Comparing antibody mutants against a TipAS domain protein

The target is the TipAS antibiotic-recognition domain-containing protein from Bacillales.

Target sequence: MSSPWEYFTPEQQNKLKQKFEQFDPEQLKRMRKESNEILGKLRAGLEAEIPPTDPAIVSFARLLEEQKALFHDHDPEYERAIERFHLEHPYQEDHGINLRFYQYIQKAASAR

Starting antibody Fv, with heavy chain (HC) and light chain (LC) each numbered sequentially: VH: QVQLVQSGAEVKKPGASVKVSCKAFGYTSTKHAMHWVRQAPGQGLEWVGWIVNFPDRTNYAQKFQGRVTMTRDTSISTAYMELSRLRSDDTAVYYCARRLSVRSEQRIWGQGTMVTVSS VL: DIQMTQSPSSVSASVGDRVTIACRASESVLDDLNWYQQRPGKAPQLLIYAATSLLSGVPSRFSGSGSGTDFTLTINSLQPEDFATYYCQQTWSTPRTFGGGTKLEIK

Modelled complex:
Amino acid sequence: MSSPWEYFTPEQQNKLKQKFEQFDPEQLKRMRKESNEILGKLRAGLEAEIPPTDPAIVSFARLLEEQKALFHDHDPEYERAIERFHLEHPYQEDHGINLRFYQYIQKAASAR
Amino acid sequence: QVQLVQSGAEVKKPGASVKVSCKAFGYTSTKHAMHWVRQAPGQGLEWVGWIVNFPDRTNYAQKFQGRVTMTRDTSISTAYMELSRLRSDDTAVYYCARRLSVRSEQRIWGQGTMVTVSS
Amino acid sequence: DIQMTQSPSSVSASVGDRVTIACRASESVLDDLNWYQQRPGKAPQLLIYAATSLLSGVPSRFSGSGSGTDFTLTINSLQPEDFATYYCQQTWSTPRTFGGGTKLEIK
């Protein structure tokens, strides 16, 4: 089973592991719960056909980007790897995110 | 077999209000938005607004702001669109539409409700 | 509001013909562009979403192309059931505006 992890270089993988080690298990549990709640709201937006430029959708997408940045410091190489995974596996889900949903989130995060 | 059934045609005078209903039948997702689109006779499609199941959010096209109210009653799977201060250029067929399910990009549309505004 | 301009407003064609319909957005909508078919007296039906993605069950003679501001719907080898009005709709921004429509008539 492939995943975005296989699209990261060994250096990127090690950096992610080090970042995860900086948080205790309870912090990681809270962070996972928060991201799942944000993803739930974004998925409801996609299913309701709400445009990605909707202010609430933009706000949720940017919160998700900030959570991801705790692990890769907004390094665009990580995002390019994740995007490549979704483009090459459009129907496969990574944490419940397929290409359609991934693109919706990225559009919202990039909206002014 | 999901189906949206709208209320019947209405004839109204200028200045009145109209409330169109849209009831969902069959197996449907419990979470969805309802979009409303209208079409004047011989004319194109015009988006009116949406209501989402998350939390009580509505969004209306600017030209309808202040005259349209969209509501829902989830206990009977029905959405409503009310348009007030009607004028002759509100004469149109009004459609409700939504996504079929979370696994499908299909859209389902109601049959349309003709609203005629005449003096 | 993002304005959608369709051309032509109508086209006459014969069964077997190839037809192209253009849709232009007043500002970029990326690939957030739908195409609908509406037969007389019926509600619209989605054909294509995300500019190029053919909805399941739609015949492969339909295709969509473009991104940003310029989009095209192509129908290869027209069939009798394809004579209808076609609308584009942007889904990038609220309000989700439609194009003016293109009526495809039998020659």
């Amino acid at each position: 089973m492939s995943s975005p992890w296989e699209y990261f270089t060994p250096e990127q993988q090690n950096k992610l592991k080090q970042k995860f080690e900086q948080f205790d298990p309870e912090q990681l549990k809270r962070m996972r719960k928060e991201s799942n709640e944000i993803l739930g709201k974004l998925r409801a937006g996609l299913e309701a056909e709400i445009p990605p430029t909707d202010p609430a959708i933009v706000s949720f997408a940017r919160l998700l980007e900030e959570q991801k940045a705790l692990f890769h410091d907004h390094d665009p190489e990580y995002e390019r790897a994740i995007e490549r995974f979704h483009l090459e596996h459009p129907y496969q889900e990574d944490h419940g995110i397929n290409l359609r949903f991934y693109q919706y989130i990225q559009k919202a995060a990039s909206a002014r | 077999q999901v189906q949206l059934v709208q209320s019947g045609a209405e004839v109204k005078k200028p200045g009145a209000s109209v409330k169109v209903s849209c009831k969902a039948f069959g197996y449907t997702s419990t979470k969805h938005a309802m979009h409303w689109v209208r079409q004047a006779p011989g004319q194109g499609l015009e988006w009116v607004g949406w209501i989402v199941n998350f939390p009580d959010r509505t969004n209306y096209a600017q030209k309808f702001q202040g005259r349209v109210t969209m509501t829902r009653d989830t206990s009977i799977s029905t959405a409503y669109m009310e348009l007030s201060r009607l004028r002759s250029d509100d004469t149109a067929v009004y459609y409700c539409a939504r996504r079929l399910s979370v696994r499908s990009e299909q859209r389902i549309w109601g049959q349309g409700t003709m609203v005629t505004v005449s003096s | 509001d993002i304005q959608m301009t369709q051309s032509p407003s109508s086209v006459s064609a014969s069964v077997g013909d190839r037809v192209t319909i253009a849709c232009r957005a007043s500002e970029s909508v990326l690939d957030d562009l739908n195409w609908y078919q509406q037969r007389p007296g019926k509600a619209p039906q989605l054909l294509i979403y995300a500019a190029t993605s053919l909805l399941s069950g739609v015949p492969s003679r339909f295709s969509g192309s473009g991104s940003g501001t310029d989009f095209t719907l192509t129908i290869n080898s027209l069939q009798p059931e394809d004579f209808a009005t076609y609308y584009c709709q942007q889904t990038w921004s609220t309000p989700r505006t439609f194009g003016g429509g293109t009526k495809l008539e039998i020659k």

Every structure and binding outcome here is a prediction from a modeled interface, and none has been measured.

What happens with D to Y at position 31, in the first binding loop of the LC?

Prediction: The mutant is a poorer predicted binder, so the starting sequence remains the working design. LC D31 forms a salt bridge with target K107, which neutral tyrosine cannot do. The lost charge is a plausible cause, though the mutant cannot be placed reliably on the target.

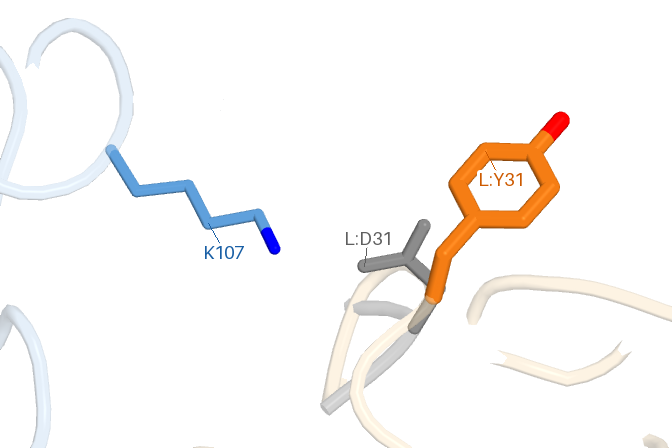
D to Y at LC position 31 near target K107, with the old side chain gray, the new one orange and the target blue. These views use one predicted model apiece and draw its polar contacts as dashes; the text counts only contacts that most of the models share.

How does T to N at position 94, in the third LC loop, fare?

Prediction: It is favored by the calculation and joins the working design. LC T94 only grazes target P51 and T53, whereas N94 rests against P51. Elsewhere, HC W50 gains packing with target E49, and HC F54 with target G45 and I50, while HC A33 and H35 lose contacts with target A48 and HC R107 stops packing against target E49. The benefit may come from this wider resettling as well as the local fit.

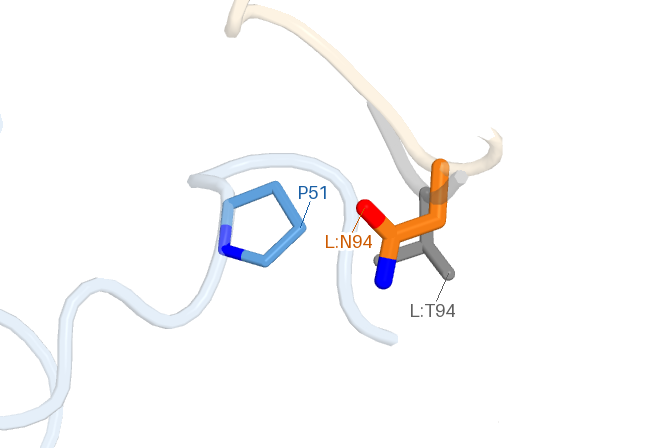
T to N at LC position 94, beside target P51.

What is the effect of E to P at position 105, in the third HC loop?

Prediction: Modeled binding is essentially unchanged, and the working design keeps E105. The glutamate pairs with target R100, while proline makes no lasting contact. This particular salt bridge appears to add little.

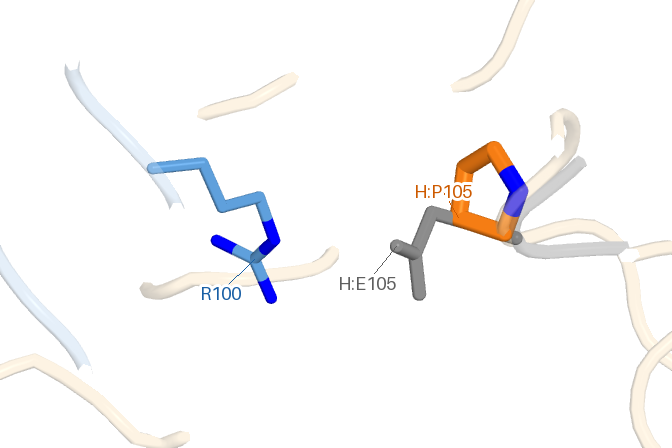
E to P at HC position 105, with target R100.

What follows from D to W at LC position 31?

Prediction: The substitution is predicted to impair binding and is set aside. Tryptophan lies against target Q103 and K107, but the salt bridge to K107 is gone, and HC E105 now sits near the like charge of target E49. Added packing seems not to make up for the poorer charge arrangement.

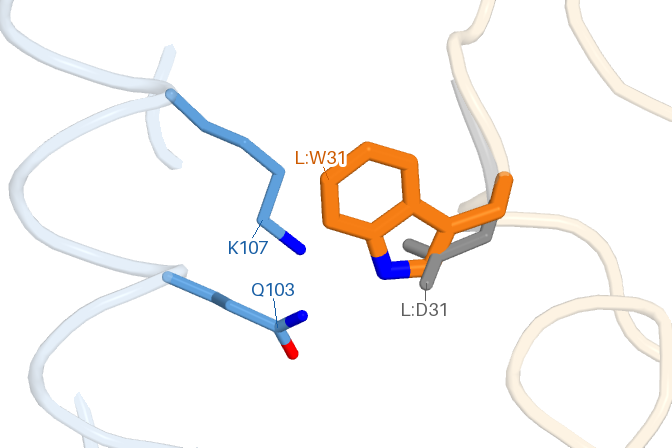
D to W at LC position 31, with target Q103 and K107.

What about D to Q at LC position 31?

Prediction: This mutant underperforms in silico, and D31 stays. Glutamine is polar but uncharged, and it forms no steady contact in place of the bridge to target K107. HC E105 again comes close to target E49. Polarity alone is apparently not enough at this position.

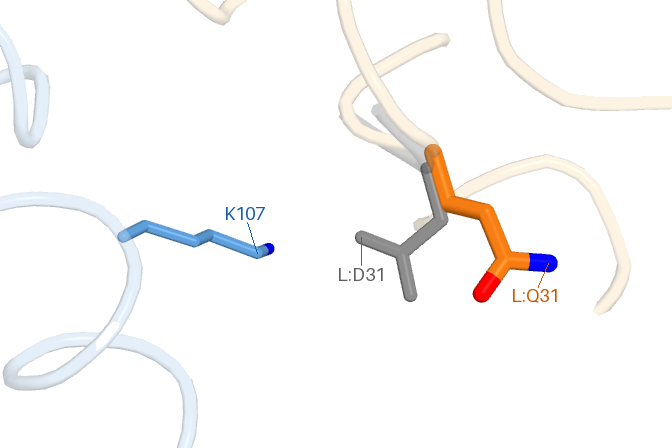
D to Q at LC position 31, near target K107.

Does W to Y at position 92, in the third LC loop, make a difference?

Prediction: The calculation rates the two about equally, so the working design keeps W92. Tyrosine preserves the packing against target P52 and T53 and the backbone hydrogen bond to T53, but lacks tryptophan's reach to target K107 and A111. That extra reach looks dispensable.

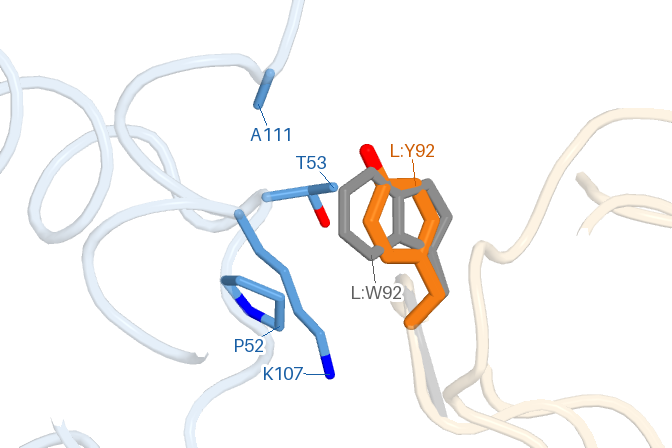
W to Y at LC position 92, among target P52, T53, K107 and A111.

How does D to S at LC position 31 compare?

Prediction: The result is a large predicted loss, and serine is not kept. Short and neutral, it cannot replace the salt bridge to target K107, and no dependable bound arrangement emerges. Tyrosine, tryptophan, glutamine and serine all fall short here, which points to the negative charge, although the contacts do not explain why serine costs so much.

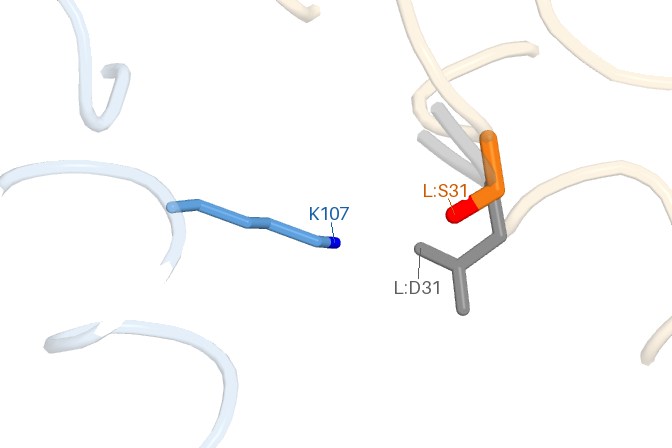
D to S at LC position 31, near target K107.

What happens when the LC takes both D to Q at position 32 and N to M at position 94?

Prediction: The pair is strongly disfavored by the calculation, and neither substitution is carried forward. In the working design, LC D32 packs against target K107 and pairs with its charge, while LC N94 meets target P51. The mutant's placement is uncertain. Removing an acid beside that lysine is a reasonable suspect, but its effect cannot be separated from the methionine's.

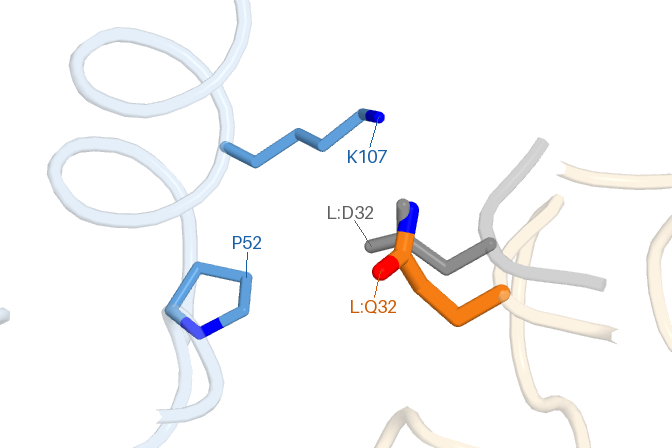
D to Q at LC position 32, with target P52 and K107.

What does P to L at position 55, in the second HC loop, do?

Prediction: It is predicted to improve binding and enters the working design. Proline has no steady contact, and leucine only brushes target A48 and I50. Elsewhere, HC K31 gains a salt bridge to target E47, HC F54 meets target A48, and LC S93 hydrogen bonds to target T53, while HC W50 and V52 give up some packing. Since proline constrains the backbone, replacing it may let the loop settle differently.

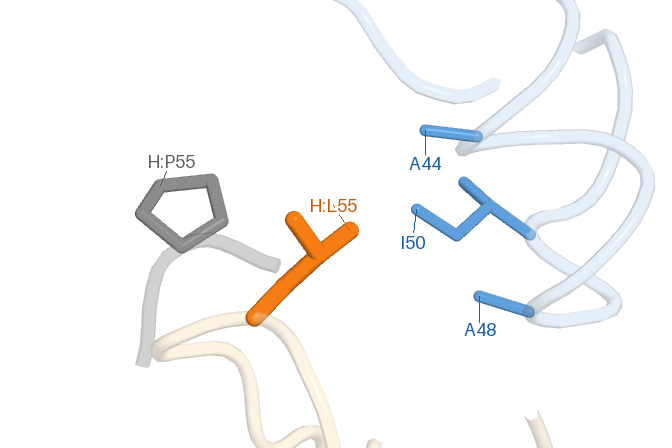
P to L at HC position 55, with target A44, A48 and I50.

How do A to R at HC position 33 and N to R at LC position 94 fare together?

Prediction: This mutant is a far poorer predicted binder, and the working design is unchanged. HC A33, in the first loop, lightly touches target A48 and E49, and LC N94 sits against target P51. Long, charged arginines could crowd either spot, but with both changed and no trustworthy complex, neither can be singled out.

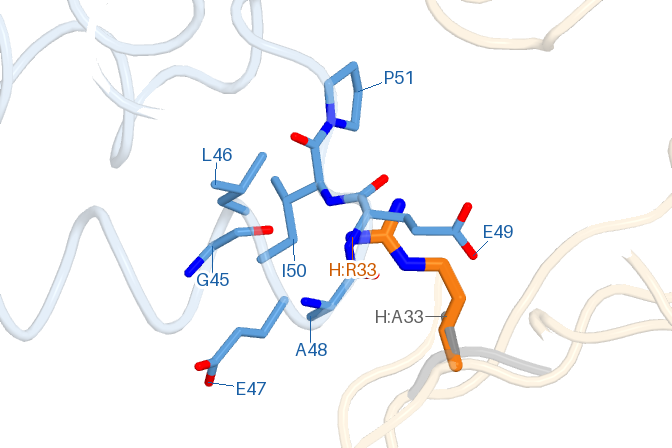
A to R at HC position 33, with the mutant laid onto the earlier design's pose beside target G45 through P51.

What comes of combining K to Y at position 31 and L to F at position 55 in the HC?

Prediction: The combination underperforms badly in silico and is dropped. HC Y31 only skims target E47 and A48, where lysine had packed against E47 and formed a salt bridge. HC F55 reaches the hydrophobic target residues I50, I57 and F60, while HC V52 and F54 lose their packing with target A48. The losses may outweigh the new hydrophobic contact, though each substitution's share is unknown.

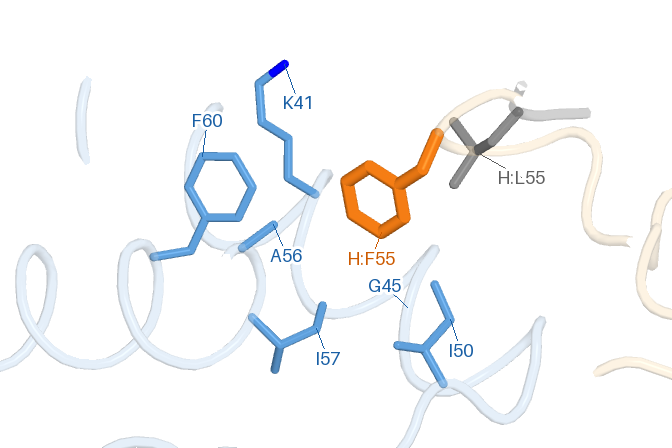
L to F at HC position 55, with the old binder laid onto the new pose near target I50, A56, I57 and F60.

What does N to R at LC position 94 do alone?

Prediction: It is predicted to impair binding severely, so N94 stays. Asparagine fits against target P51, while the arginine mutant finds no convincing placement, suggesting that its length or charge is unwelcome. This substitution could account for the loss seen with the paired arginines, leaving the effect of HC R33 unresolved.

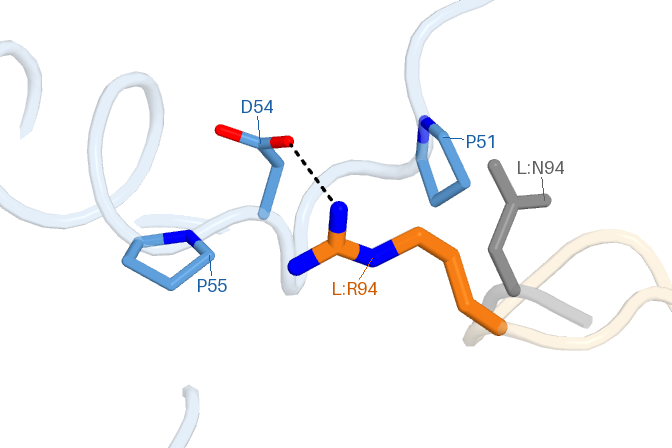
N to R at LC position 94, with target P51, D54 and P55.

What is the outcome of R to E at position 99, in the third HC loop?

Prediction: The calculation strongly disfavors it, and R99 is retained. The arginine hydrogen bonds to the backbone of target E47 and lies against target E49. Glutamate cannot donate that bond and would bring negative charge to an acidic stretch. Repulsion is a likely explanation, though the mutant yields no reliable structure to check.

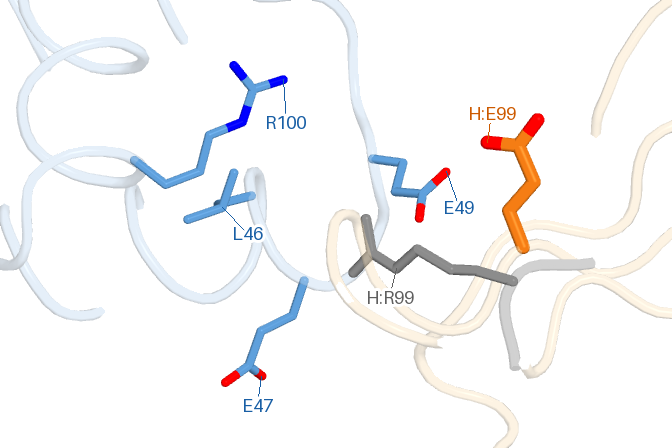
R to E at HC position 99, with target L46, E47, E49 and R100.

What results from H to L at HC position 32 together with D to E at LC position 32?

Prediction: The pair gives a predicted gain, and both substitutions join the working design. HC L32, like the histidine, only grazes target E47. LC E32 keeps the packing and salt bridge with target K107 and also reaches target P52, consistent with a longer side chain of the same charge. HC W50 regains packing with target E49 and P51, HC F54 trades target A48 for K41, and LC S93 loses its hydrogen bond to target T53. Neither substitution can be credited alone.

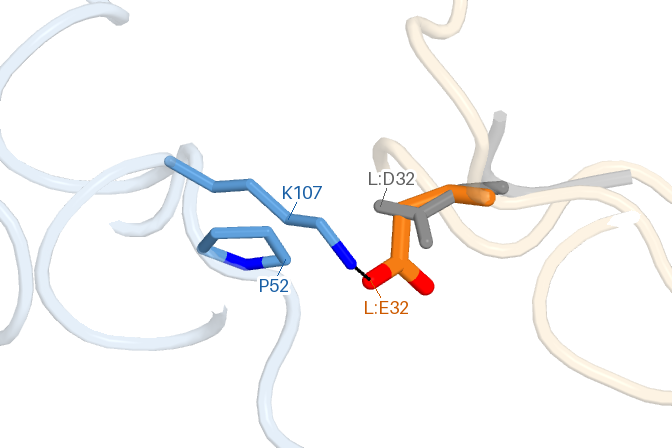
D to E at LC position 32, with target P52 and K107.

How does W to R at position 50, in the second HC loop, fare?

Prediction: It is a poorer predicted binder, so W50 remains. The broad ring covers target E49, I50 and P51, whereas arginine offers a hydrogen bond to the E49 backbone. New salt bridges link LC E32 to target R100 and LC R96 to target E49, but other contacts lapse, including HC L55 with target A56 and LC Y49 with target R100. The new polar contacts seem not to repay the lost packing.

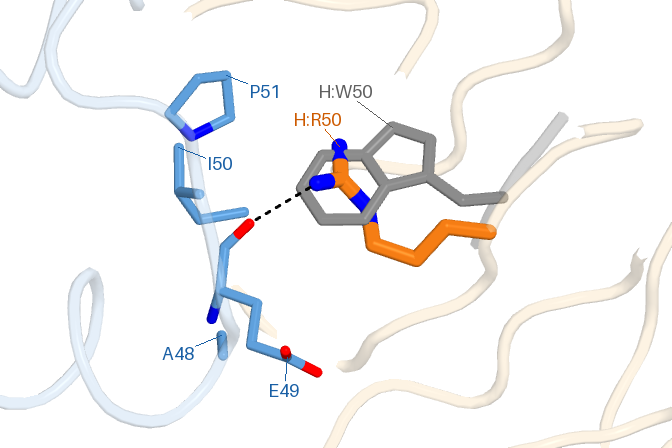
W to R at HC position 50, with target A48, E49, I50 and P51.

The best design overall carries H to L at position 32 and P to L at position 55 in the HC, with D to E at position 32 and T to N at position 94 in the LC. It far outperforms the start in silico, and its interface is modeled with moderate confidence.

Its sequence: VH: QVQLVQSGAEVKKPGASVKVSCKAFGYTSTKLAMHWVRQAPGQGLEWVGWIVNFLDRTNYAQKFQGRVTMTRDTSISTAYMELSRLRSDDTAVYYCARRLSVRSEQRIWGQGTMVTVSS VL: DIQMTQSPSSVSASVGDRVTIACRASESVLDELNWYQQRPGKAPQLLIYAATSLLSGVPSRFSGSGSGTDFTLTINSLQPEDFATYYCQQTWSNPRTFGGGTKLEIK

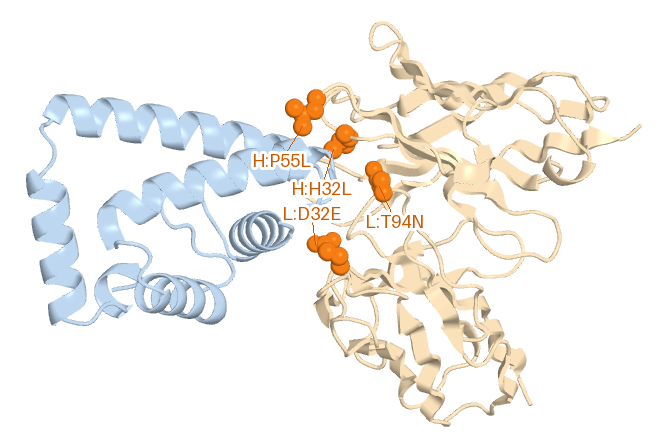
The whole final complex, with the target pale blue, the binder pale orange and side chains that differ from the start as orange spheres.

Against this target, the predictions favor matching charges at two sites. Target K107 is best met by acids at LC positions 31 and 32, and every neutral replacement tried at 31 is disfavored. The acidic stretch around target E47 and E49 is met by HC K31, R99 and R107, of which only R99 is tested alone.

Around target I50 to T53, the predictions favor close packing: tryptophan at HC position 50, either tryptophan or tyrosine at LC position 92, and a compact asparagine at LC position 94. Leucine is preferred to proline at HC position 55, next to HC F54, whose ring lies along the target helix at K41, A44 and G45.

The calculations argue against neutralizing LC D31, reversing the charge of HC R99, or placing arginine at HC position 50 or LC position 94. They also caution against valuing all contacts equally: the salt bridge from HC E105 can go with little predicted change, while extra aromatic packing at LC position 31 does not replace the bridge lost there.